# Editing a nanobody against MacB

The target is the macrolide export ATP-binding/permease protein MacB.

Target sequence: MEHLIELKDVYKIYQMGDETVHALDGVSLTIDQGEFVAIVGSSGSGKSTAMNIIGCLDVPTTGTYHLGGIDVSTMDDDQQAEIRNKMLGFIFQQYNLIPKLSVLENVELPLLYAGLDAAERRERAMSSLSRVGLRDKCKNLPSQLSGGQQQRVSIARALAGNPSVILADEPTGALDSRTGREVLSFLQKLNREGDTVVLITHDNSIAVRAKRIVRLQDGRIIYDGDARDPRAVVQPEELLGDDESGFDGADAGEGAAV

Starting nanobody, numbered sequentially along the chain: DVQLVESGGGLVQPGGSLRLSCAASGFTLRSYDMGWFRQAPGKEREFIGAIFAGGSSGYYAVSEKGRFTISRDNSKNTLYLQMNSLRPEDTAVYYCAAGTGKFYFFGNPESYDYWGQGTLVTVSS

Modelled complex:
């Protein structure tokens, strides 16, 4: 059985003056269809580099990356763009909605690149908006929406192309805690419906909402296992004010422009 | 109404080449994601590669090491599979398939709505 995501001995190496930096330093990771995985790390851990490689925004320096059984690690820019558009749905902290386009037009963008005719694009985009409860906002501009609503539009955009993987990069970082929990609950709902979700975050309280945690430190995986295992959280951060109270029912946010 | 018909199969010696064709009727081939699969006797259907709707580049199963090329001629509404450096283990019935836009996984046959009848390729000395 082939894995949906397979990284094998992945290095990402940058030259910084007279010094090399191993942003990823021998990462091997497999993710199967239907998983909900949080990739967790602090600044400098390599999580952003891992996200860029998984998201086909960058290629490994060495090692291999297979997505959906296809070797994507040696693709040129045009091929990477096509794979991103067809196989990946992006949700970013800053929504990345185009301000001059309506809600509907923003959700249609991935479908333009898929070669669908106008009627099919509109129908699929409206269906995606229905999934996030914003069909009635289809003619609005992003500036007319709350941050939570903008993130739901970005989720609808990510879903419109029927991606193989939903990648969520700090999807609650621009949201208050209540709205953020609603977005996380929606990602959990998408996963229960069969979608593969990869969540990137520095926040342990967000990471534990996934089913599996992969923790990065200094470009290496230092934990990979069940999110409910106490070892999934390497050290308790200062416990004052830490709140994982019973969060329930909400929406998830938003994708990359591809 | 919708139909995919493979052709170009046959007997070929090891190290040889063969080009398979998949003629589409009842729909515009460019508007669909298109895939090639094969099934050897007693084995499950195996993904070979695909080309996206509107796309010009083929994407291939990891097990294919650069021997196969997928292409599309939109003026003839035909999909092609060029196979080079053929080996006895490439002996199989080869199928083309068309999908209407739900790809969870390229190699998943359930992602494709329409299938051809297949064409037999035999690689033997």
């Amino acid at each position: 059985m082939e894995h949906l995501i397979e990284l094998k001995d992945v290095y990402k190496i940058y030259q910084m003056g007279d010094e090399t930096v191993h942003a990823l330093d021998g990462v091997s990771l497999t993710i199967d269809q239907g998983e909900f995985v949080a990739i967790v790390g602090s600044s400098g851990s390599g999580k952003s580099t891992a996200m860029n490689i998984i998201g086909c925004l960058d290629v490994p320096t060495t090692g291999t990356y297979h997505l959906g059984g296809i070797d994507v690690s040696t693709m040129d820019d045009d091929q990477q763009a096509e794979i991103r558009n067809k196989m990946l749905g992006f949700i970013f902290q800053q929504y990345n909605l185009i301000p001059k386009l309506s809600v509907l037009e923003n959700v249609e963008l991935p479908l333009l690149y898929a070669g669908l005719d106008a009627a099919e694009r509109r129908e699929r985009a409206m269906s995606s908006l229905s999934r996030v409860g914003l069909r009635d906002k289809c003619k609005n501009l992003p500036s007319q929406l709350s941050g939570g609503q903008q993130q739901r539009v970005s989720i609808a955009r990510a879903l419109a192309g029927n991606p193989s993987v939903i990648l969520a990069d700090e999807p609650t970082g621009a949201l208050d805690s209540r709205t953020g929990r609603e977005v996380l609950s929606f990602l959990q709902k998408l996963n229960r419906e069969g979608d593969t979700v990869v969540l990137i975050t520095h926040d342990n309280s967000i990471a534990v909402r996934a089913k599996r945690i992969v923790r990065l430190q200094d470009g290496r995986i230092i934990y990979d296992g069940d999110a409910r295992d106490p070892r999934a959280v390497v050290q308790p951060e200062e416990l004052l004010g830490d709140d994982e109270s019973g969060f329930d029912g909400a929406d998830a946010g938003e994708g990359a422009a591809v | 109404d919708v139909q995919l018909v493979e052709s170009g199969g046959g007997l070929v010696q090891p190290g040889g080449s063969l080009r398979l064709s998949c003629a589409a009727s009842g729909f515009t081939l460019r508007s669909y994601d298109m895939g090639w699969f094969r099934q050897a006797p007693g084995k499950e259907r195996e993904f070979i590669g695909a080309i996206f709707a509107g796309g010009s580049s083929g994407y291939y199963a990891v097990s294919e090491k650069g021997r196969f090329t997928i292409s599309r001629d939109n003026s003839k509404n035909t999909l092609y599979l060029q196979m080079n450096s053929l080996r006895p283990e490439d002996t199989a019935v080869y199928y083309c398939a068309a999908g209407t836009g739900k790809f969870y996984f390229f190699g998943n046959p359930e992602s494709y709505d329409y299938w051809g009848q297949g064409t037999l390729v035999t690689v033997s000395s």

All structures and effects here come from comparing computed models of the complex, and none is measured.

1. The first candidate combines Ser57Val in the binder's CDR2 with Phe105Pro in CDR3. Ser57 grazes target Gln79 and Glu82, while Phe105 rests against target Glu2, Leu4 and Gly68. With both edits in place, predicted binding falls, and the starting design is kept. The variant has no reliable modelled position on MacB. Proline removes a large ring and restricts the backbone, which may distort the loop, but Ser57Val could also be responsible.

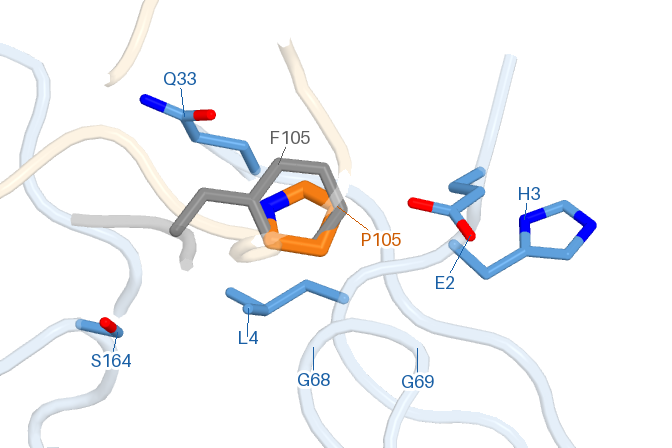
Phe105Pro, with the old side chain in gray, the new one in orange and target residues including Glu2, Leu4 and Gly68 in blue. Each close-up shows one of several predicted models, with close polar atoms joined by dashes; the text follows the consensus of the predictions, so the two can differ.

2. This candidate pairs Ala53Arg in CDR2 with Phe105Ile. Ala53 lightly touches target Lys86 and Ala114, and Phe105 covers target Glu2, Leu4 and Gly68. Once these edits are made, the binder is predicted to bind more tightly, and both are carried forward. Ile105 keeps the ring's partners and adds target Gln33. Elsewhere, binder Phe47, Phe52 and Tyr60 gain contacts with target Gly69, Ile70 and Asp71, respectively. Arg53 sits near the positive charges of target Lys86 and Arg124, so a better fit by isoleucine seems the likelier benefit, although neither edit is tested alone.

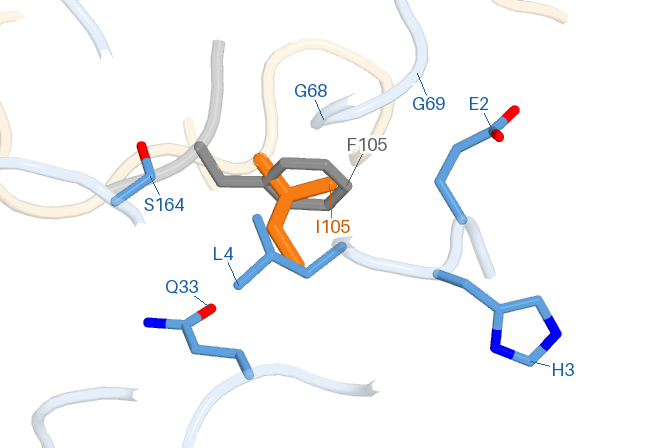
Phe105Ile beside target Glu2, Leu4, Gln33 and Gly68.

3. Phe52Leu in CDR2 accompanies Lys102Leu in CDR3. Phe52 lies against target Ile70, Glu82, Ile83 and Lys86, while Lys102 touches target Asn162 and approaches the like-charged target Arg131. Due to these edits, the modelled interaction is severely undermined, and both are discarded. No dependable arrangement of the complex emerges. Leucine may be too small to replace the ring at position 52, though the loss of lysine could also matter.

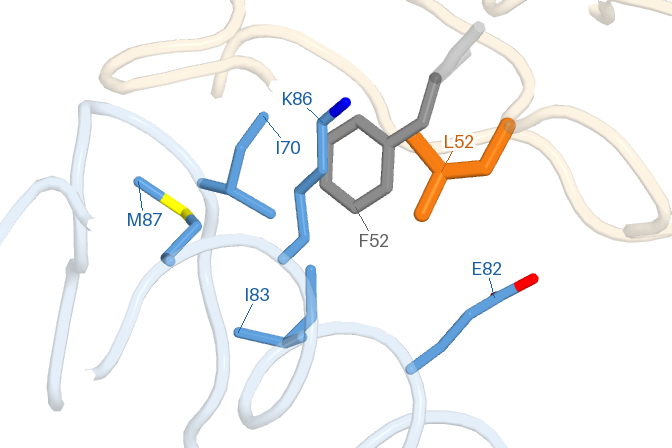
Phe52Leu among target Ile70, Glu82, Ile83, Lys86 and Met87.

4. Phe103Tyr and Glu110His both alter CDR3. Phe103 brushes target Gln33, Asn162 and Ser164, and Glu110 just reaches target Met1. The predicted affinity of this candidate trails far behind that of the best design so far, so neither edit stays. Tyr103 presses against target Gln33 and hydrogen bonds to it, while His110 finds no lasting partner. However, binder Asp33 in CDR1 loses its salt bridge to target Lys86, and binder Phe106 loses its backbone hydrogen bond to target Gly68. These losses plausibly outweigh the new bond.

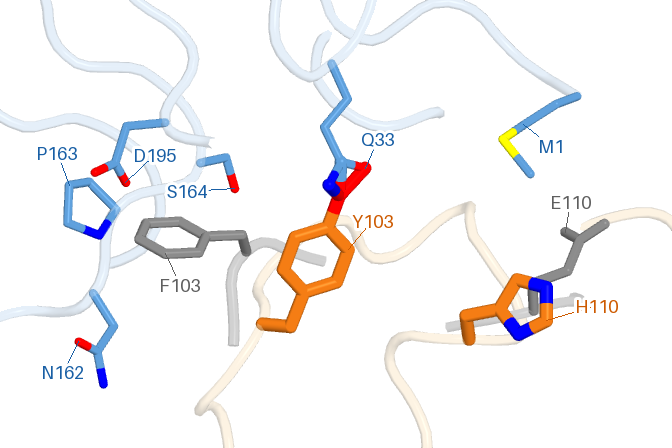
Phe103Tyr and Glu110His with target residues including Met1, Gln33, Asn162 and Ser164.

5. Tyr104Leu changes a CDR3 residue whose backbone hydrogen bonds to target Ser164. When this edit is applied, contact with the target is expected to weaken, so tyrosine remains. Leu104 preserves the backbone bond, but binder Phe52 trades target Ile70 for Met87, and binder Asp33 loses its salt bridge. The cost may therefore be indirect, arising from how the rest of the binder sits.

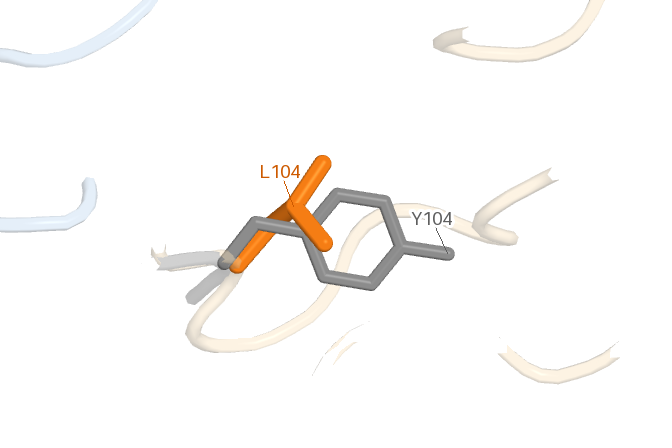
Tyr104Leu, with no target residue near enough to be drawn.

6. Gly55Glu in CDR2 is combined with Phe103Lys. Gly55 has only glancing contact with target Glu82, as Phe103 does with target Gln33, Asn162 and Ser164. Together, these edits in the binding region strongly disfavor predicted binding, and both are dropped. The binder's placement becomes uncertain. Glu55 might repel target Glu82 or strain a turn that needs glycine, but its effect cannot be separated from that of Lys103.

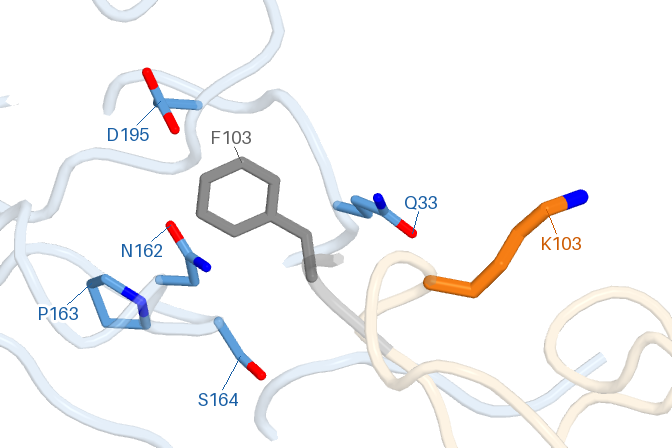
Phe103Lys, laid onto the earlier design's pose, near target Gln33, Asn162, Ser164 and Asp195.

7. Tyr104Lys replaces the tyrosine whose backbone bonds to target Ser164. With this edit in place, predicted binding rises sharply, and the candidate becomes the best design so far. Lys104 makes the same backbone bond, which does not explain the gain. Since leucine does worse than tyrosine here, simply removing the ring is unlikely to be the reason. Lysine's flexible chain and charged tip may suit the polar surroundings.

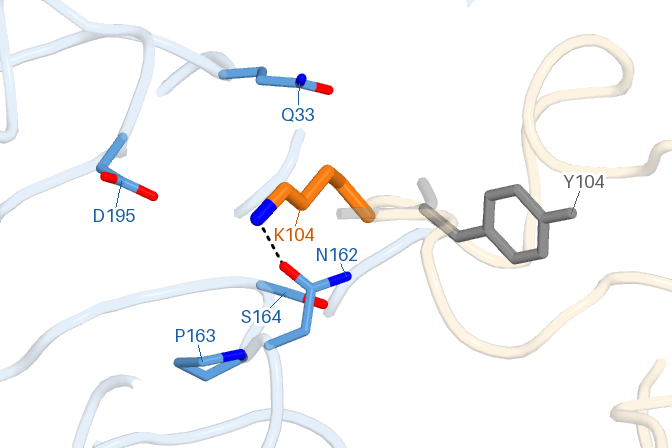
Tyr104Lys with target Gln33, Asn162, Pro163, Ser164 and Asp195.

8. Ile105Leu moves the branch point of a side chain that nestles against target Leu4, Gln33 and Gly68. Once leucine is substituted, the binder is predicted to hold the target more loosely, so isoleucine stays. Leu105 no longer touches target Gln33. The backbone of binder Arg53 gains a hydrogen bond to target Lys86, but binder Asp33 loses its salt bridge and binder Asn108 its bond to the backbone of target Glu2. Because these isomers are similarly hydrophobic, shape probably makes the difference.

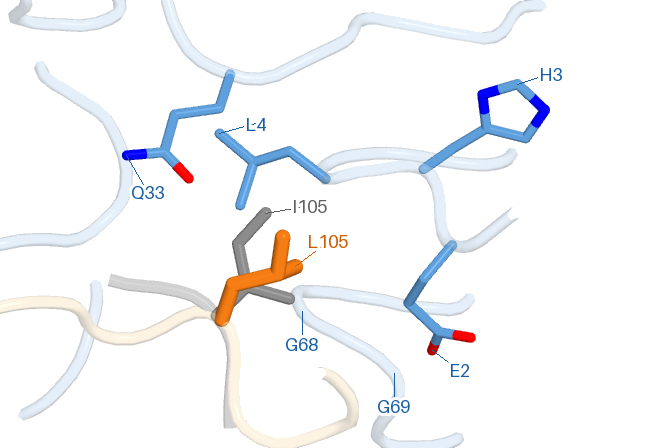
Ile105Leu next to target Glu2, Leu4, Gln33 and Gly68.

9. Tyr59Arg alters a CDR2 residue that spreads across target Ile70, Met75, Gln79, Glu82 and Ile83 and hydrogen bonds to that glutamate. Due to this edit, the computed interaction is undermined, and tyrosine is retained. Arg59 forms a salt bridge with target Glu82 and still meets target Ile70, Gln79 and Ile83, but leaves Met75. The charge pair apparently cannot repay the loss of a ring on this partly hydrophobic surface.

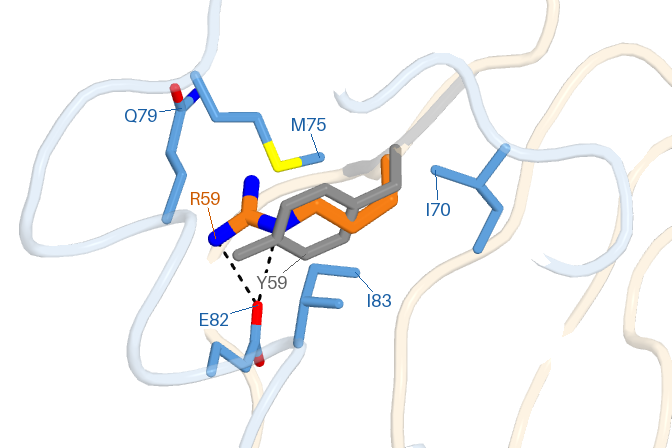
Tyr59Arg with target Ile70, Met75, Gln79, Glu82 and Ile83.

10. Phe52Glu comes with Phe106Met in CDR3. Phe52 contacts target Ile70, Glu82, Ile83 and Lys86. Phe106 also leans on target Ile70 and Lys86, and shares a backbone hydrogen bond with target Gly68. The affinity predicted for this pair falls far short of that of the best design so far, and neither edit is kept. The model gives no trustworthy binding orientation. Removing both rings from target Ile70 while placing an acid near target Glu82 is a plausible cause.

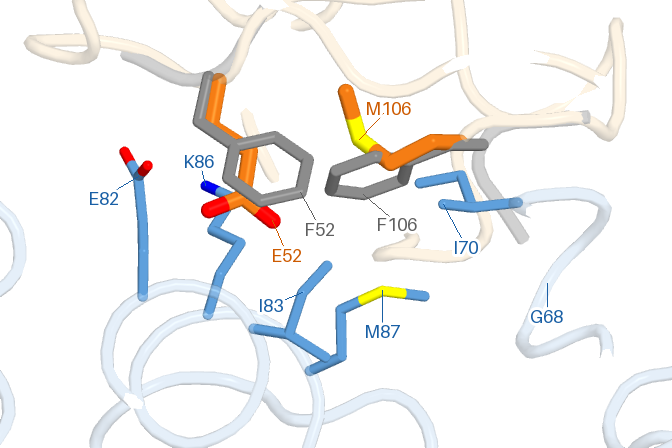
Phe52Glu and Phe106Met, superimposed on the earlier design's pose, with target Gly68, Ile70, Glu82 and Lys86.

11. Lys104Thr is paired with Glu110Val. Lys104 bonds through its backbone to target Ser164, while Glu110 scarcely meets target Met1. When these edits are applied, contact with the target is expected to weaken greatly, so both are rejected. Neither new residue engages MacB consistently. Binder Lys102 and Phe103 settle against target Asn162 and Ser164, respectively, but binder Asp33 loses its salt bridge and framework Phe47 leaves target Gly69 and Ile70. Short, branched threonine may reshape the loop, although the loss of Glu110, shared with candidate 4, could also contribute.

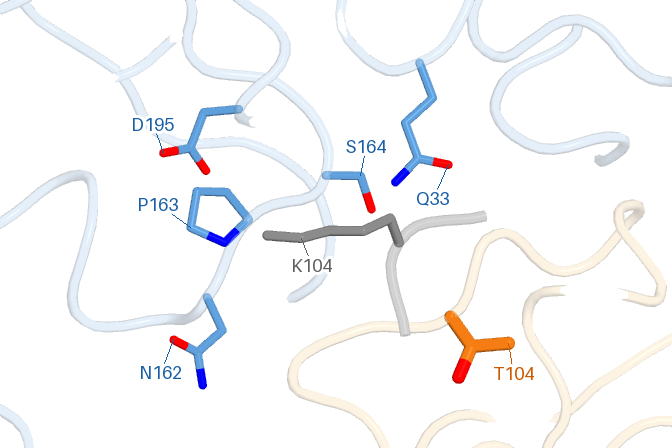
Lys104Thr near target Gln33, Asn162, Ser164 and Asp195.

12. Arg53Met and Tyr59Glu both change CDR2. In the best design so far, Arg53 forms a salt bridge with target Glu120 while lying near target Arg124, and Tyr59 covers target Ile70, Met75, Gln79, Glu82 and Ile83. These edits within the binding region heavily disfavor modelled binding and are set aside. The binder shifts on the target. Met53 makes a backbone hydrogen bond to target Lys86, Glu59 has no stable contact, and binder Asp33 and Phe47 lose their partners. Replacing the broad ring with an acid beside target Glu82 probably accounts for some of the damage, though the edits are not tested separately.

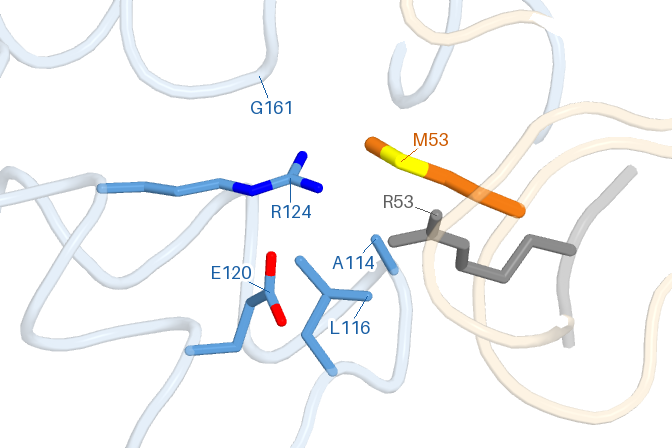
Arg53Met with target Ala114, Leu116, Glu120, Arg124 and Gly161.

13. Arg53Ser is combined with Phe106Tyr. Arg53 pairs with target Glu120 near the like-charged target Arg124, while Phe106 touches target Ile70 and Lys86 and bonds to the backbone of target Gly68. With these edits in place, predicted binding rises, and both are carried forward. Ser53 hydrogen bonds to target Lys86. Tyr106 keeps the backbone bond and lies against target Ile70 and Met87. Serine may relieve charge repulsion while tyrosine preserves aromatic packing, but their separate contributions are unknown.

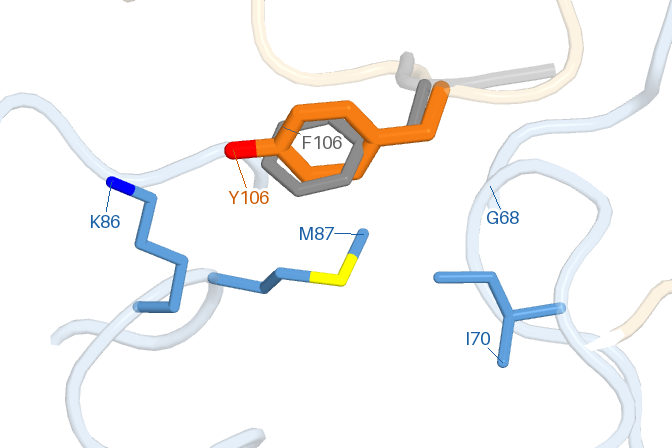
Phe106Tyr beside target Gly68, Ile70, Lys86 and Met87.

14. Ser53Asp and Tyr106Thr revisit those positions. Ser53 hydrogen bonds to target Lys86, and Tyr106 covers target Ile70 and Met87. Once both edits are made, the binder is expected to bind more loosely, so the best design so far is unchanged. Asp53 forms a salt bridge and a backbone hydrogen bond with target Lys86, but binder Asp33 loses its own bridge to that lysine. Thr106 retains target Gly68 and Ile70 without reaching Met87. The candidate seems merely to exchange one salt bridge for another while giving up a ring.

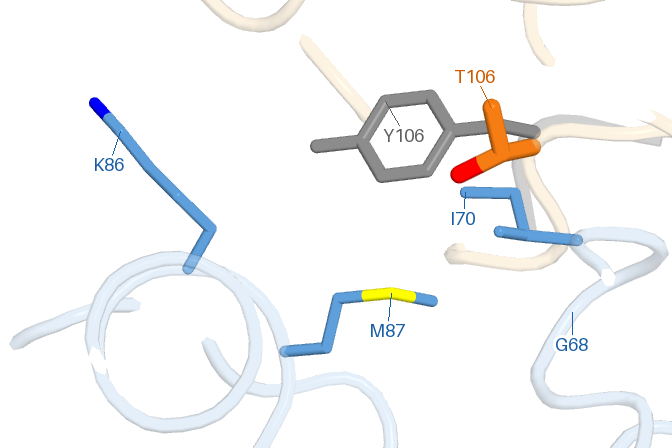
Tyr106Thr with target Gly68, Ile70, Lys86 and Met87.

15. Phe52Tyr and Tyr59Met alter neighboring rings that share target Ile70, Glu82 and Ile83. Due to these edits, the predicted interaction is greatly undermined, and neither is adopted. Tyr52 rests only on target Lys86. Met59 keeps most of tyrosine's partners but loses target Ile83 and the hydrogen bond to target Glu82, which binder Ser57 now makes. Neither edited residue covers target Ile83, suggesting that lost hydrophobic packing is the cost.

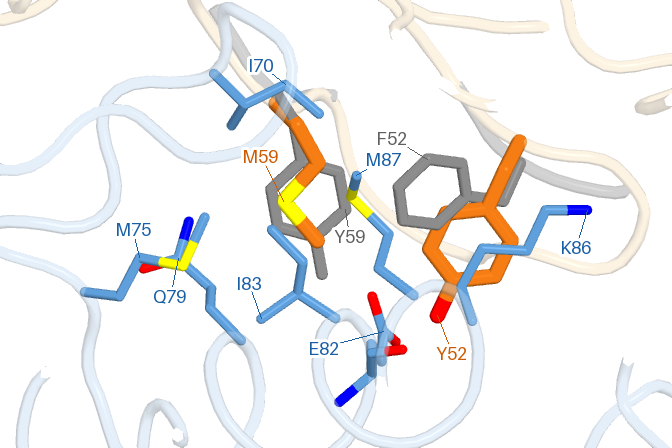
Tyr59Met and Phe52Tyr among target Ile70, Met75, Glu82, Ile83 and Lys86.

The best design overall is candidate 13, which is predicted to bind far better than the starting nanobody. Its net edits are Ala53Ser, Tyr104Lys, Phe105Ile and Phe106Tyr, and its interface is modelled with confidence.

Final sequence: DVQLVESGGGLVQPGGSLRLSCAASGFTLRSYDMGWFRQAPGKEREFIGAIFSGGSSGYYAVSEKGRFTISRDNSKNTLYLQMNSLRPEDTAVYYCAAGTGKFKIYGNPESYDYWGQGTLVTVSS

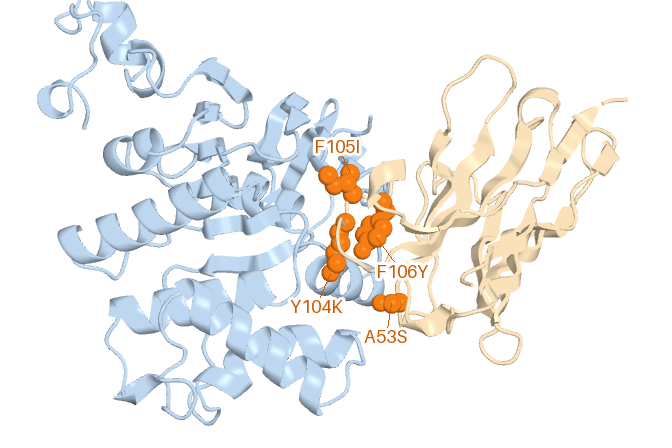
The whole final complex, with the target in pale blue, the binder in pale orange and side chains that differ from the start as orange spheres.

The predictions favor a binder that lays aromatic rings over target Ile70, Met75, Ile83 and Met87. Binder Phe52, Tyr59 and Tyr106 do this, supported by framework Phe47. At binder position 105, isoleucine appears to fit the surface of target Leu4, Gln33 and Gly68 better than leucine. Target Lys86 is best served by a salt bridge from binder Asp33 and a small, neutral hydrogen bonding partner such as Ser53.

Lysine is strongly favored at binder position 104. In the final model it lies along target Asn162 and Ser164 and hydrogen bonds to the backbones of target Lys86 and Gly161, which may offset the nearby like charge. Backbone bonds from binder Tyr60 to target Asp71, and from binder Tyr106 and Gly107 to target Gly68, also help seat the nanobody.

The predictions disfavor candidates that remove the rings at binder positions 52, 59 or 106, or that bring an acid near target Glu82. Replacing binder Phe103 or Glu110 also looks risky, although much of this evidence comes from paired edits. A new salt bridge or hydrogen bond tends not to improve predicted binding when it costs aromatic packing or the bridge between binder Asp33 and target Lys86.